Designing a minibinder against a Sel1 repeat family protein

The target is a Sel1 repeat family protein from Alphaproteobacteria: MRKTLFALLPCLLLALPSAARADYESAVLSYDKGRYDVALRDFRPLSETGHSGAEFMLGAMYFYGRGVTRNDGLAAIWFFKAANQGHPGAQLAFGSMHIRGIGVRQDLITAYTWLSLTMRSAIPTLVHQATLLRDEAAQLMTPQEIEAARAKAADWSATPAGLTRWRR

The starting binder is: DERRRRIQARLARILRDPELRRELIRAWRENRGPDEIRRLAEEHGYPGLDEDTIRQLRRLLEFIAFDDFID

In silico complex, binder last:
């Protein structure tokens, strides 16, 4: 305990939001330079503590096979964790995976729900892409299924970091 | 931040160009660097993208290229 606290918990106990943010930004720079082994080493502990940006990036790394072997199931898990915290890129990715049945079983109600939430983003490109994908899903849905998805989106609220449940 | 909003609005316009969008997604999927992305944009009539704009474009491509990766 004491030596573990010395080696790990001083950083955790003294880790301020600014220090965690700096670690995330450094990991993104490594990722953008193609240093995927470094990026993975840095994103993984951030993701495990519930940093939604890191969760999204780790999901993307598994989806594209960058620094890791492709794994759509793991990608979906990490995207879900970030999406449930309100990360709009993860909501878009997770919605798309439910349209295609990639890493998850196809579920158009779930897809429409997450894409509707993505459309609340302040990022115009994400709103546009989510609209196109949601319309695609709607072409395969009944009006009742669409209303169910809209109701789920209307009742949805973000889950704080570290409380995300992934049983769905 | 108004500067960030202007950059994102410009990037949204770039990504609505269907030929350029397709080329950018392909370059992203093939893990092409920022210089290739800048060159593609310049060839399609969008010169002068600075480093910050290219970084933001690469982040957006991360989000939107997802559907095309499967095919």
């Amino acid at each position: 305990m004491r030596k573990t606290l010395f080696a790990l918990l001083p950083c955790l106990l003294l880790a301020l939001p600014s220090a965690a943010r700096a670690d995330y930004e450094s990991a993104v720079l490594s990722y953008d330079k193609g240093r995927y082994d470094v990026a993975l080493r840095d994103f993984r502990p951030l993701s495990e503590t519930g940093h939604s940006g890191a969760e999204f990036m780790l999901g993307a790394m598994y989806f594209y096979g960058r620094g890791v072997t492709r794994n759509d199931g793991l990608a979906a898990i990490w995207f879900f964790k970030a999406a449930n915290q309100g990360h709009p890129g993860a909501q878009l990715a997770f919605g798309s995976m439910h349209i295609r049945g990639i890493g998850v079983r196809q579920d158009l109600i779930t897809a429409y729900t997450w894409l509707s939430l993505t459309m609340r983003s302040a990022i115009p490109t994400l709103v546009h892409q989510a609209t196109l994908l949601r319309d695609e899903a709607a072409q395969l849905m009944t009006p009742q299924e669409i209303e169910a998805a809209r109701a789920k989106a209307a009742d949805w609220s973000a889950t704080p970091a570290g409380l995300t449940r992934w049983r769905r | 931040d108004e500067r960030r909003r202007r950059i994102q609005a410009r990037l949204a316009r770039i990504l609505r160009d269907p030929e350029l969008r397709r080329e950018l997604i392909r370059a992203w999927r093939e893990n092409r660097g920022p210089d290739e992305i800048r060159r593609l944009a310049e060839e399609h009539g969008y010169p002068g993208l600075d480093e910050d704009t290219i970084r933001q474009l690469r982040r957006l491509l991360e989000f939107i290229a997802f559907d095309d990766f499967i095919d």

Every structure and effect on binding described here comes from computation, not experiment.

In the binder's fourth helix, Phe66 lies against target Phe63, Phe79, Ala93, Ser96 and Met97. Would F66L make a stronger or weaker binder? Neither: predicted binding is comparable, and the starting design remains the incumbent. Leucine keeps target Phe63, Ala93 and a backbone hydrogen bond to Tyr64, so a smaller hydrophobic group seems sufficient.

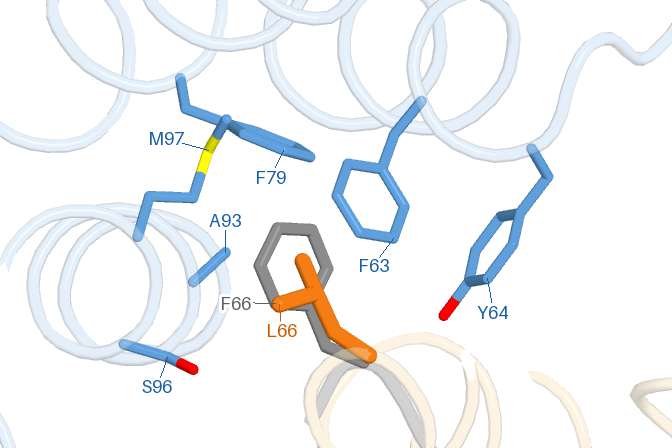
F66L, with the old side chain gray, the new one orange, and target residues including Phe63, Phe79 and Ala93 blue. Only one of the repeated predictions is pictured each time, with dashes for its possible hydrogen bonds; the text follows the consensus of the predictions, so the two can differ.

Binder Ala65 only grazes target Tyr64. Is there any predicted benefit from A65W? None; it is a severe liability. The variant cannot be placed reliably on the target, perhaps because tryptophan has no room.

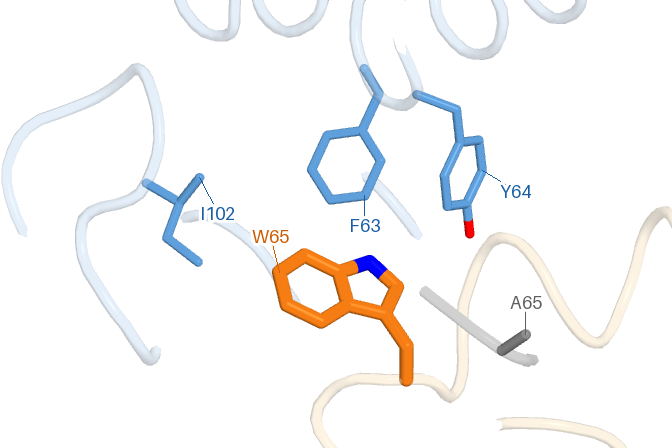
A65W with target Phe63, Tyr64 and Ile102.

Binder Leu11 brushes target Thr125, binder Phe63 meets target Phe56, His87, Gly89 and Leu126, and binder Ile64 touches target Gln129. How does a variant with L11Y, F63S and I64T rank against the incumbent? Far below it in predicted binding. No dependable pose emerges, and this variant alone cannot show which mutation is responsible.

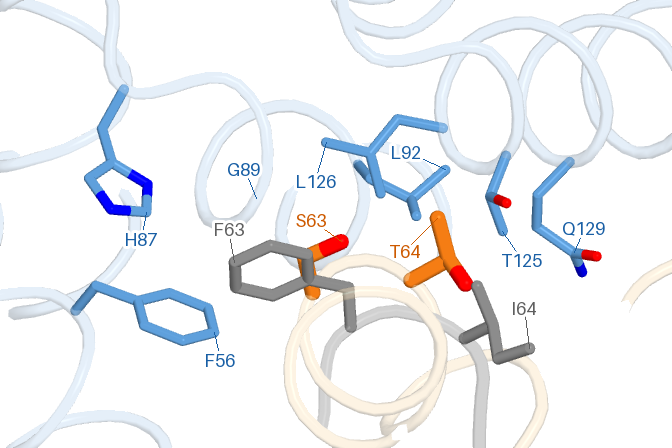
F63S and I64T laid onto the earlier pose, near target Phe56, Gly89 and Gln129.

Gain, loss or no change from F63S alone, which removes that same ring from beside target Phe56 and Gly89? A predicted gain, and it is carried forward. Serine hydrogen-bonds to the backbone of target Gly89, although binder Phe66 loses its bond to target Tyr64. A small polar group probably suits this exposed backbone, and the preceding setback now points toward L11Y, I64T or the combination.

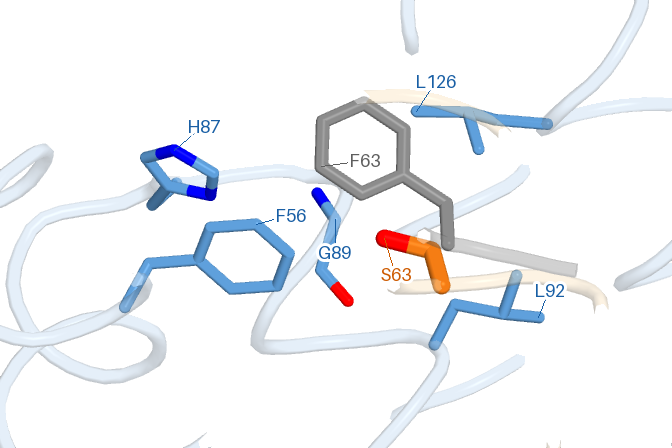
F63S with target Phe56, His87, Gly89 and Leu126.

Binder Ile64 now rests against target Thr125 and Gln129. Does I64A improve or worsen binding? It worsens predicted binding greatly, leaving no trustworthy pose. Isoleucine's nonpolar bulk probably anchors the helix here, which would also fit the earlier result with threonine.

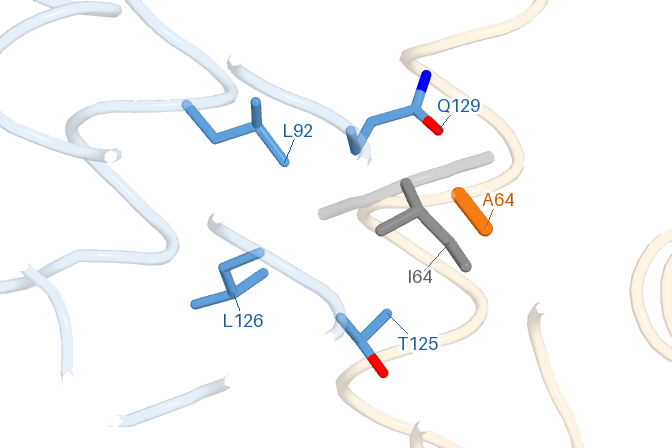
I64A laid onto the earlier pose, near target Thr125, Leu126 and Gln129.

Binder Phe69 leans on target Phe63 and Tyr64. How does F69M stack up against the incumbent? It comes out ahead in predicted binding and takes over. Methionine retains only target Phe63, but binder Glu62 reaches target Met57 and binder Asp67 hydrogen-bonds to target Gln129. The flexible side chain may let the helix settle better.

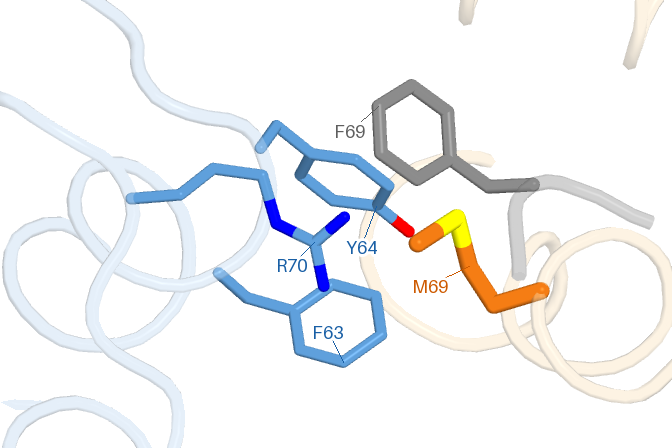
F69M with target Phe63, Tyr64 and Arg70.

Binder Arg58 forms a salt bridge with target Asp32, binder Phe66 fills the pocket around target Phe79, and binder Asp67 bonds to target Gln129. Would R58K, F66Q and D67N together give a stronger or weaker binder? Much weaker, by prediction, with no reliable placement. Polar glutamine in a hydrophobic pocket is a plausible cause, though the mutations are not separated.

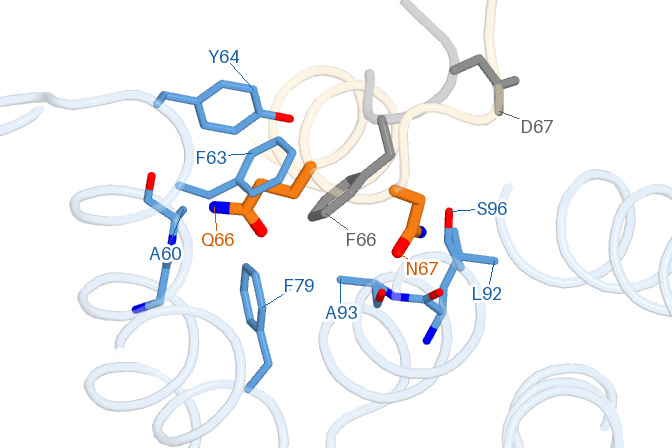
F66Q and D67N laid onto the earlier pose, near target Phe63, Phe79 and Ala93.

In the binder's first helix, Arg16 touches target His128. Does R16Y bring any benefit? No, it is a predicted liability. Tyrosine keeps that contact and hydrogen-bonds to the backbone of target Pro124, but binder Glu62 loses target Ala60 and binder Asp67 loses target Gln129. The local gain may come at the expense of the fourth helix's fit.

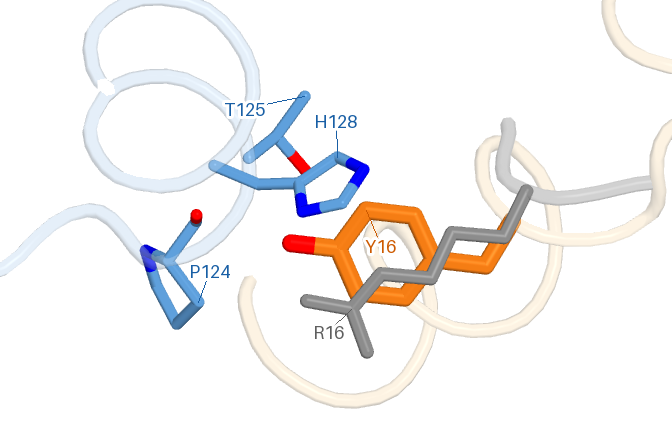
R16Y with target Pro124, Thr125 and His128.

Besides Arg16 at target His128, the binder has Trp28 against target Tyr64 and Arg66, and Ile70 against target Arg100. Where should a variant with R16H, W28Y and I70D be ranked? Level with the incumbent in predicted binding, so it is not adopted. Histidine keeps target His128, tyrosine adds hydrogen bonds to target Tyr31 and Arg66, and aspartate finds no steady partner. Gains and losses may cancel.

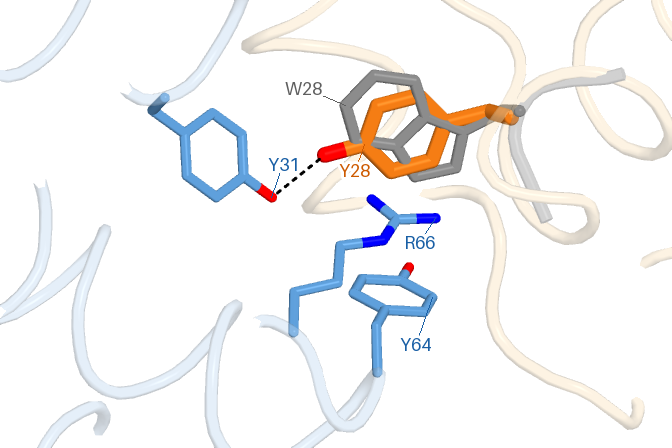
W28Y with target Tyr31, Tyr64 and Arg66.

Binder Leu15 contacts target Thr125, binder Arg58 pairs with target Asp32, and binder Leu61 skims target Tyr64. Gain, loss or no change from L15A, R58L and L61F? A large predicted loss, without a credible pose. Lost packing, a missing salt bridge or crowding by the new ring could each contribute.

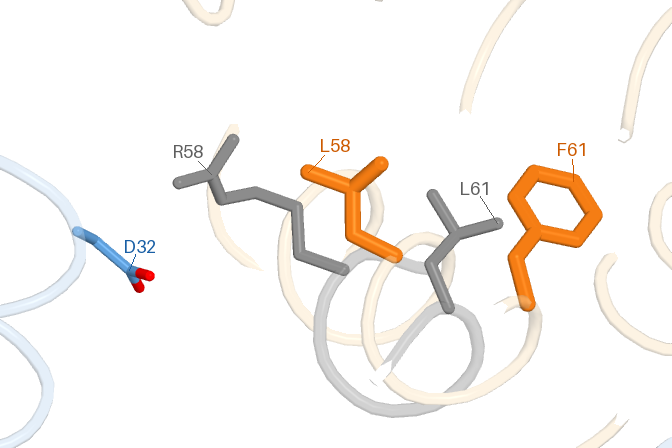
R58L and L61F laid onto the earlier pose, with target Asp32.

With Ser63 and Met69 in the binder, its Phe66 contacts target Phe63, Phe79, Ala93 and Met97. Does F66L improve or worsen binding in this setting? It improves predicted binding and is kept. Leucine gives up target Met97 but holds the rest and restores the backbone hydrogen bond to target Tyr64, while the Glu62 and Asp67 contacts that came with F69M disappear. The mutation was neutral earlier, so its value apparently depends on its neighbors.

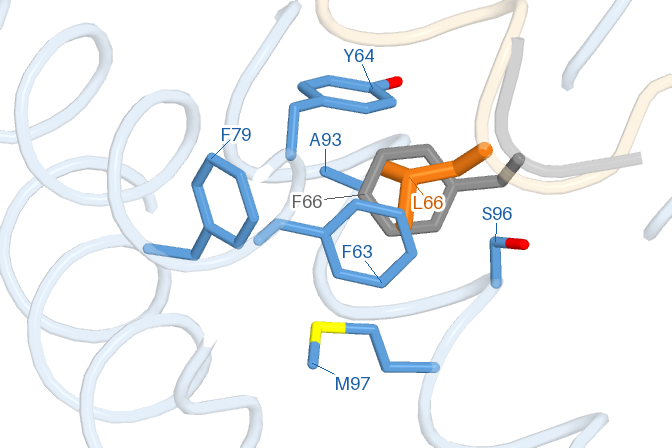
F66L with target Phe63, Tyr64, Phe79 and Ala93.

Binder Ala65 still makes only glancing contact with target Tyr64. How does A65S compare with the incumbent? It falls far behind in predicted binding. Serine sits against that tyrosine and binder Asp67 reaches target Leu133, which does not explain the drop. Since tryptophan also fared badly, alanine's small size and helix-forming tendency may both matter.

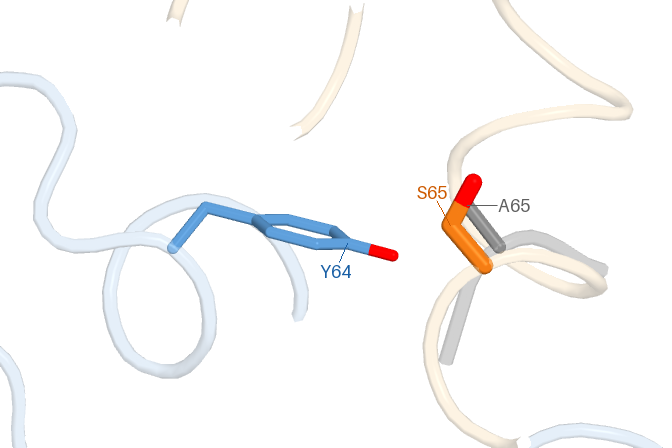
A65S with target Tyr64.

Binder Ile70 has no steady target contact at this stage. Would I70A bind more strongly or more weakly? More weakly, according to the prediction. Alanine touches target Arg100 and binder Asp67 meets target Leu133, but binder Ile64 loses target Thr125. The cost may therefore be indirect, through a shift of the helix.

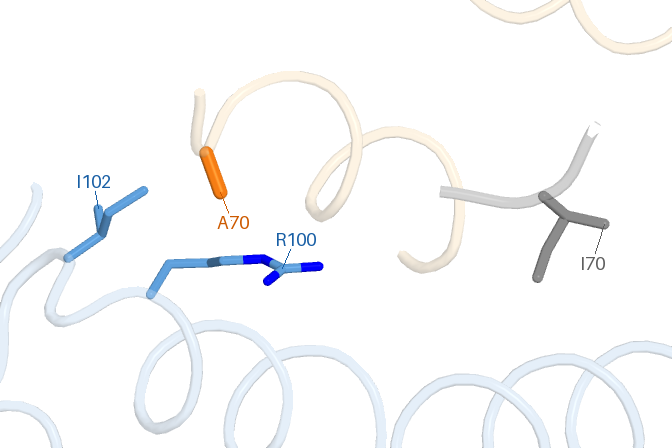
I70A near target Arg100 and Ile102, with the old binder laid onto the new pose.

Binder Arg59 makes a salt bridge with target Asp32 and lies along target Met57. Any benefit from R59I? None; it is a major predicted liability, and the pose becomes uncertain. Isoleucine cannot pair with aspartate, so the long, positive side chain is probably needed.

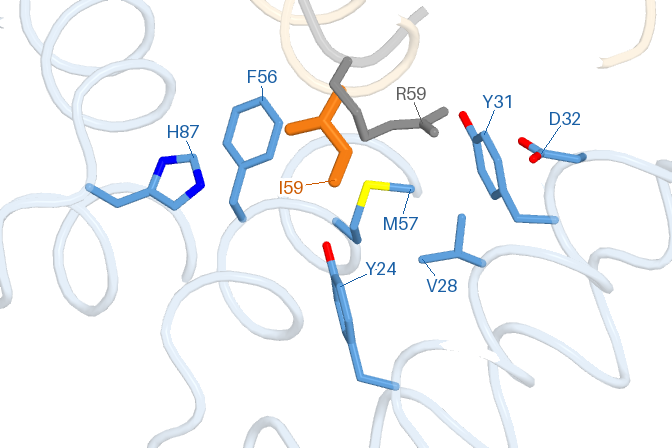
R59I with target Tyr31, Asp32 and Met57.

Binder Gln8 brushes target Ile123 and Pro124, and binder Trp28 covers target Tyr64 and Arg66. Binder Asp67 now pairs with target Arg100 but sits near the negative Glu136. How does a variant with Q8D, W28N and D67S rank? Above the incumbent in predicted binding, and all three are carried forward. Aspartate contacts target Ile123, asparagine preserves a backbone bond to target Arg66, and serine hydrogen-bonds to target Gln129. Binder Ile70 also settles against target Ser96 and bonds through its backbone to Arg100. Relief of charge repulsion may help, though binder Asp71 now approaches target Glu136, and no mutation can be credited alone.

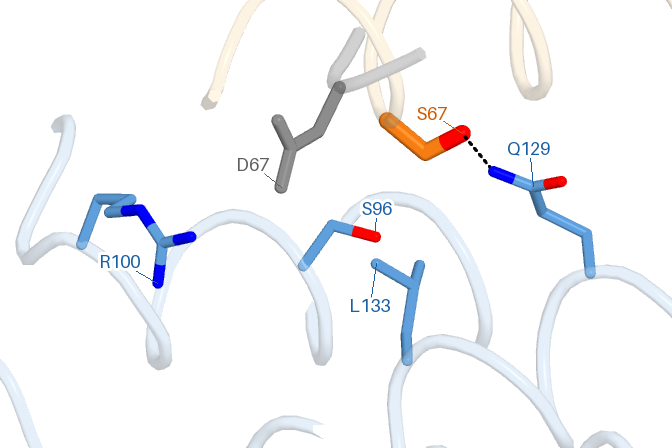
D67S with target Ser96, Arg100, Gln129 and Leu133.

Binder Leu66 occupies the pocket around target Phe79, binder Ile70 meets target Ser96, Met97 and Arg100, and binder Asp71 lies near target Glu136. Gain, loss or no change from L66F, I70R and D71Q? A predicted loss. Phenylalanine touches more of the pocket and glutamine bonds to the backbone of target Arg100, but arginine has no steady contact and binder Glu62 loses its backbone bond to target Tyr64. Losing isoleucine's packing may outweigh the additions.

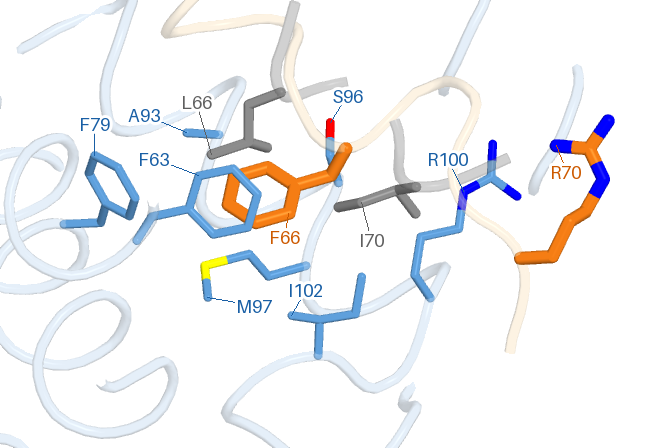
L66F and I70R with target Phe79, Met97, Arg100 and Ile102.

The best design carries Q8D, W28N, F63S, F66L, D67S and F69M, and is predicted to bind far better than the start: DERRRRIDARLARILRDPELRRELIRANRENRGPDEIRRLAEEHGYPGLDEDTIRQLRRLLESIALSDMID

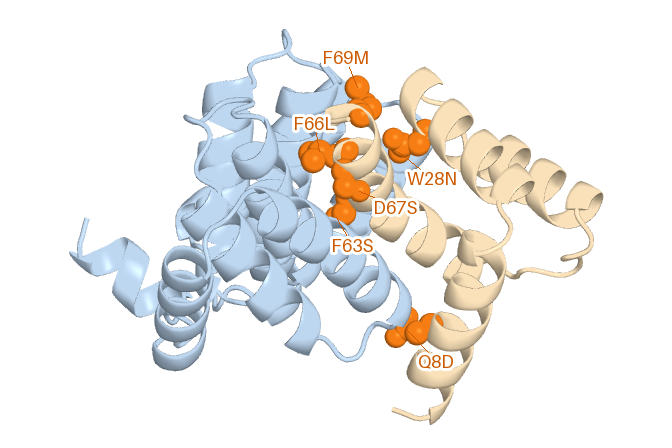
The final complex, with the target pale blue, the binder pale orange and side chains that differ from the start as orange spheres.

The predictions favor an interface carried by the binder's fourth helix. Arg59, accompanied by Arg58, supplies positive charge opposite target Asp32. Binder Glu62, never varied, pairs with target Arg66 and hydrogen-bonds to Tyr31. Binder position 63 favors a small hydrogen-bonding side chain beside target Gly89, position 64 a bulky hydrophobe against target Thr125 and Gln129, and position 65 alanine.

Leucine suits binder position 66 in the pocket of target Phe63, Phe79 and Ala93, with flexible methionine at 69 and isoleucine at 70. Serine at binder position 67 fits beside target Gln129, though it was tested only in combination.

The predictions argue against removing the charge at binder position 59, trimming 64 or 70 to alanine, putting tryptophan or serine at 65, and placing tyrosine at 16. Larger side chains and extra contacts do not reliably improve predicted binding to this target.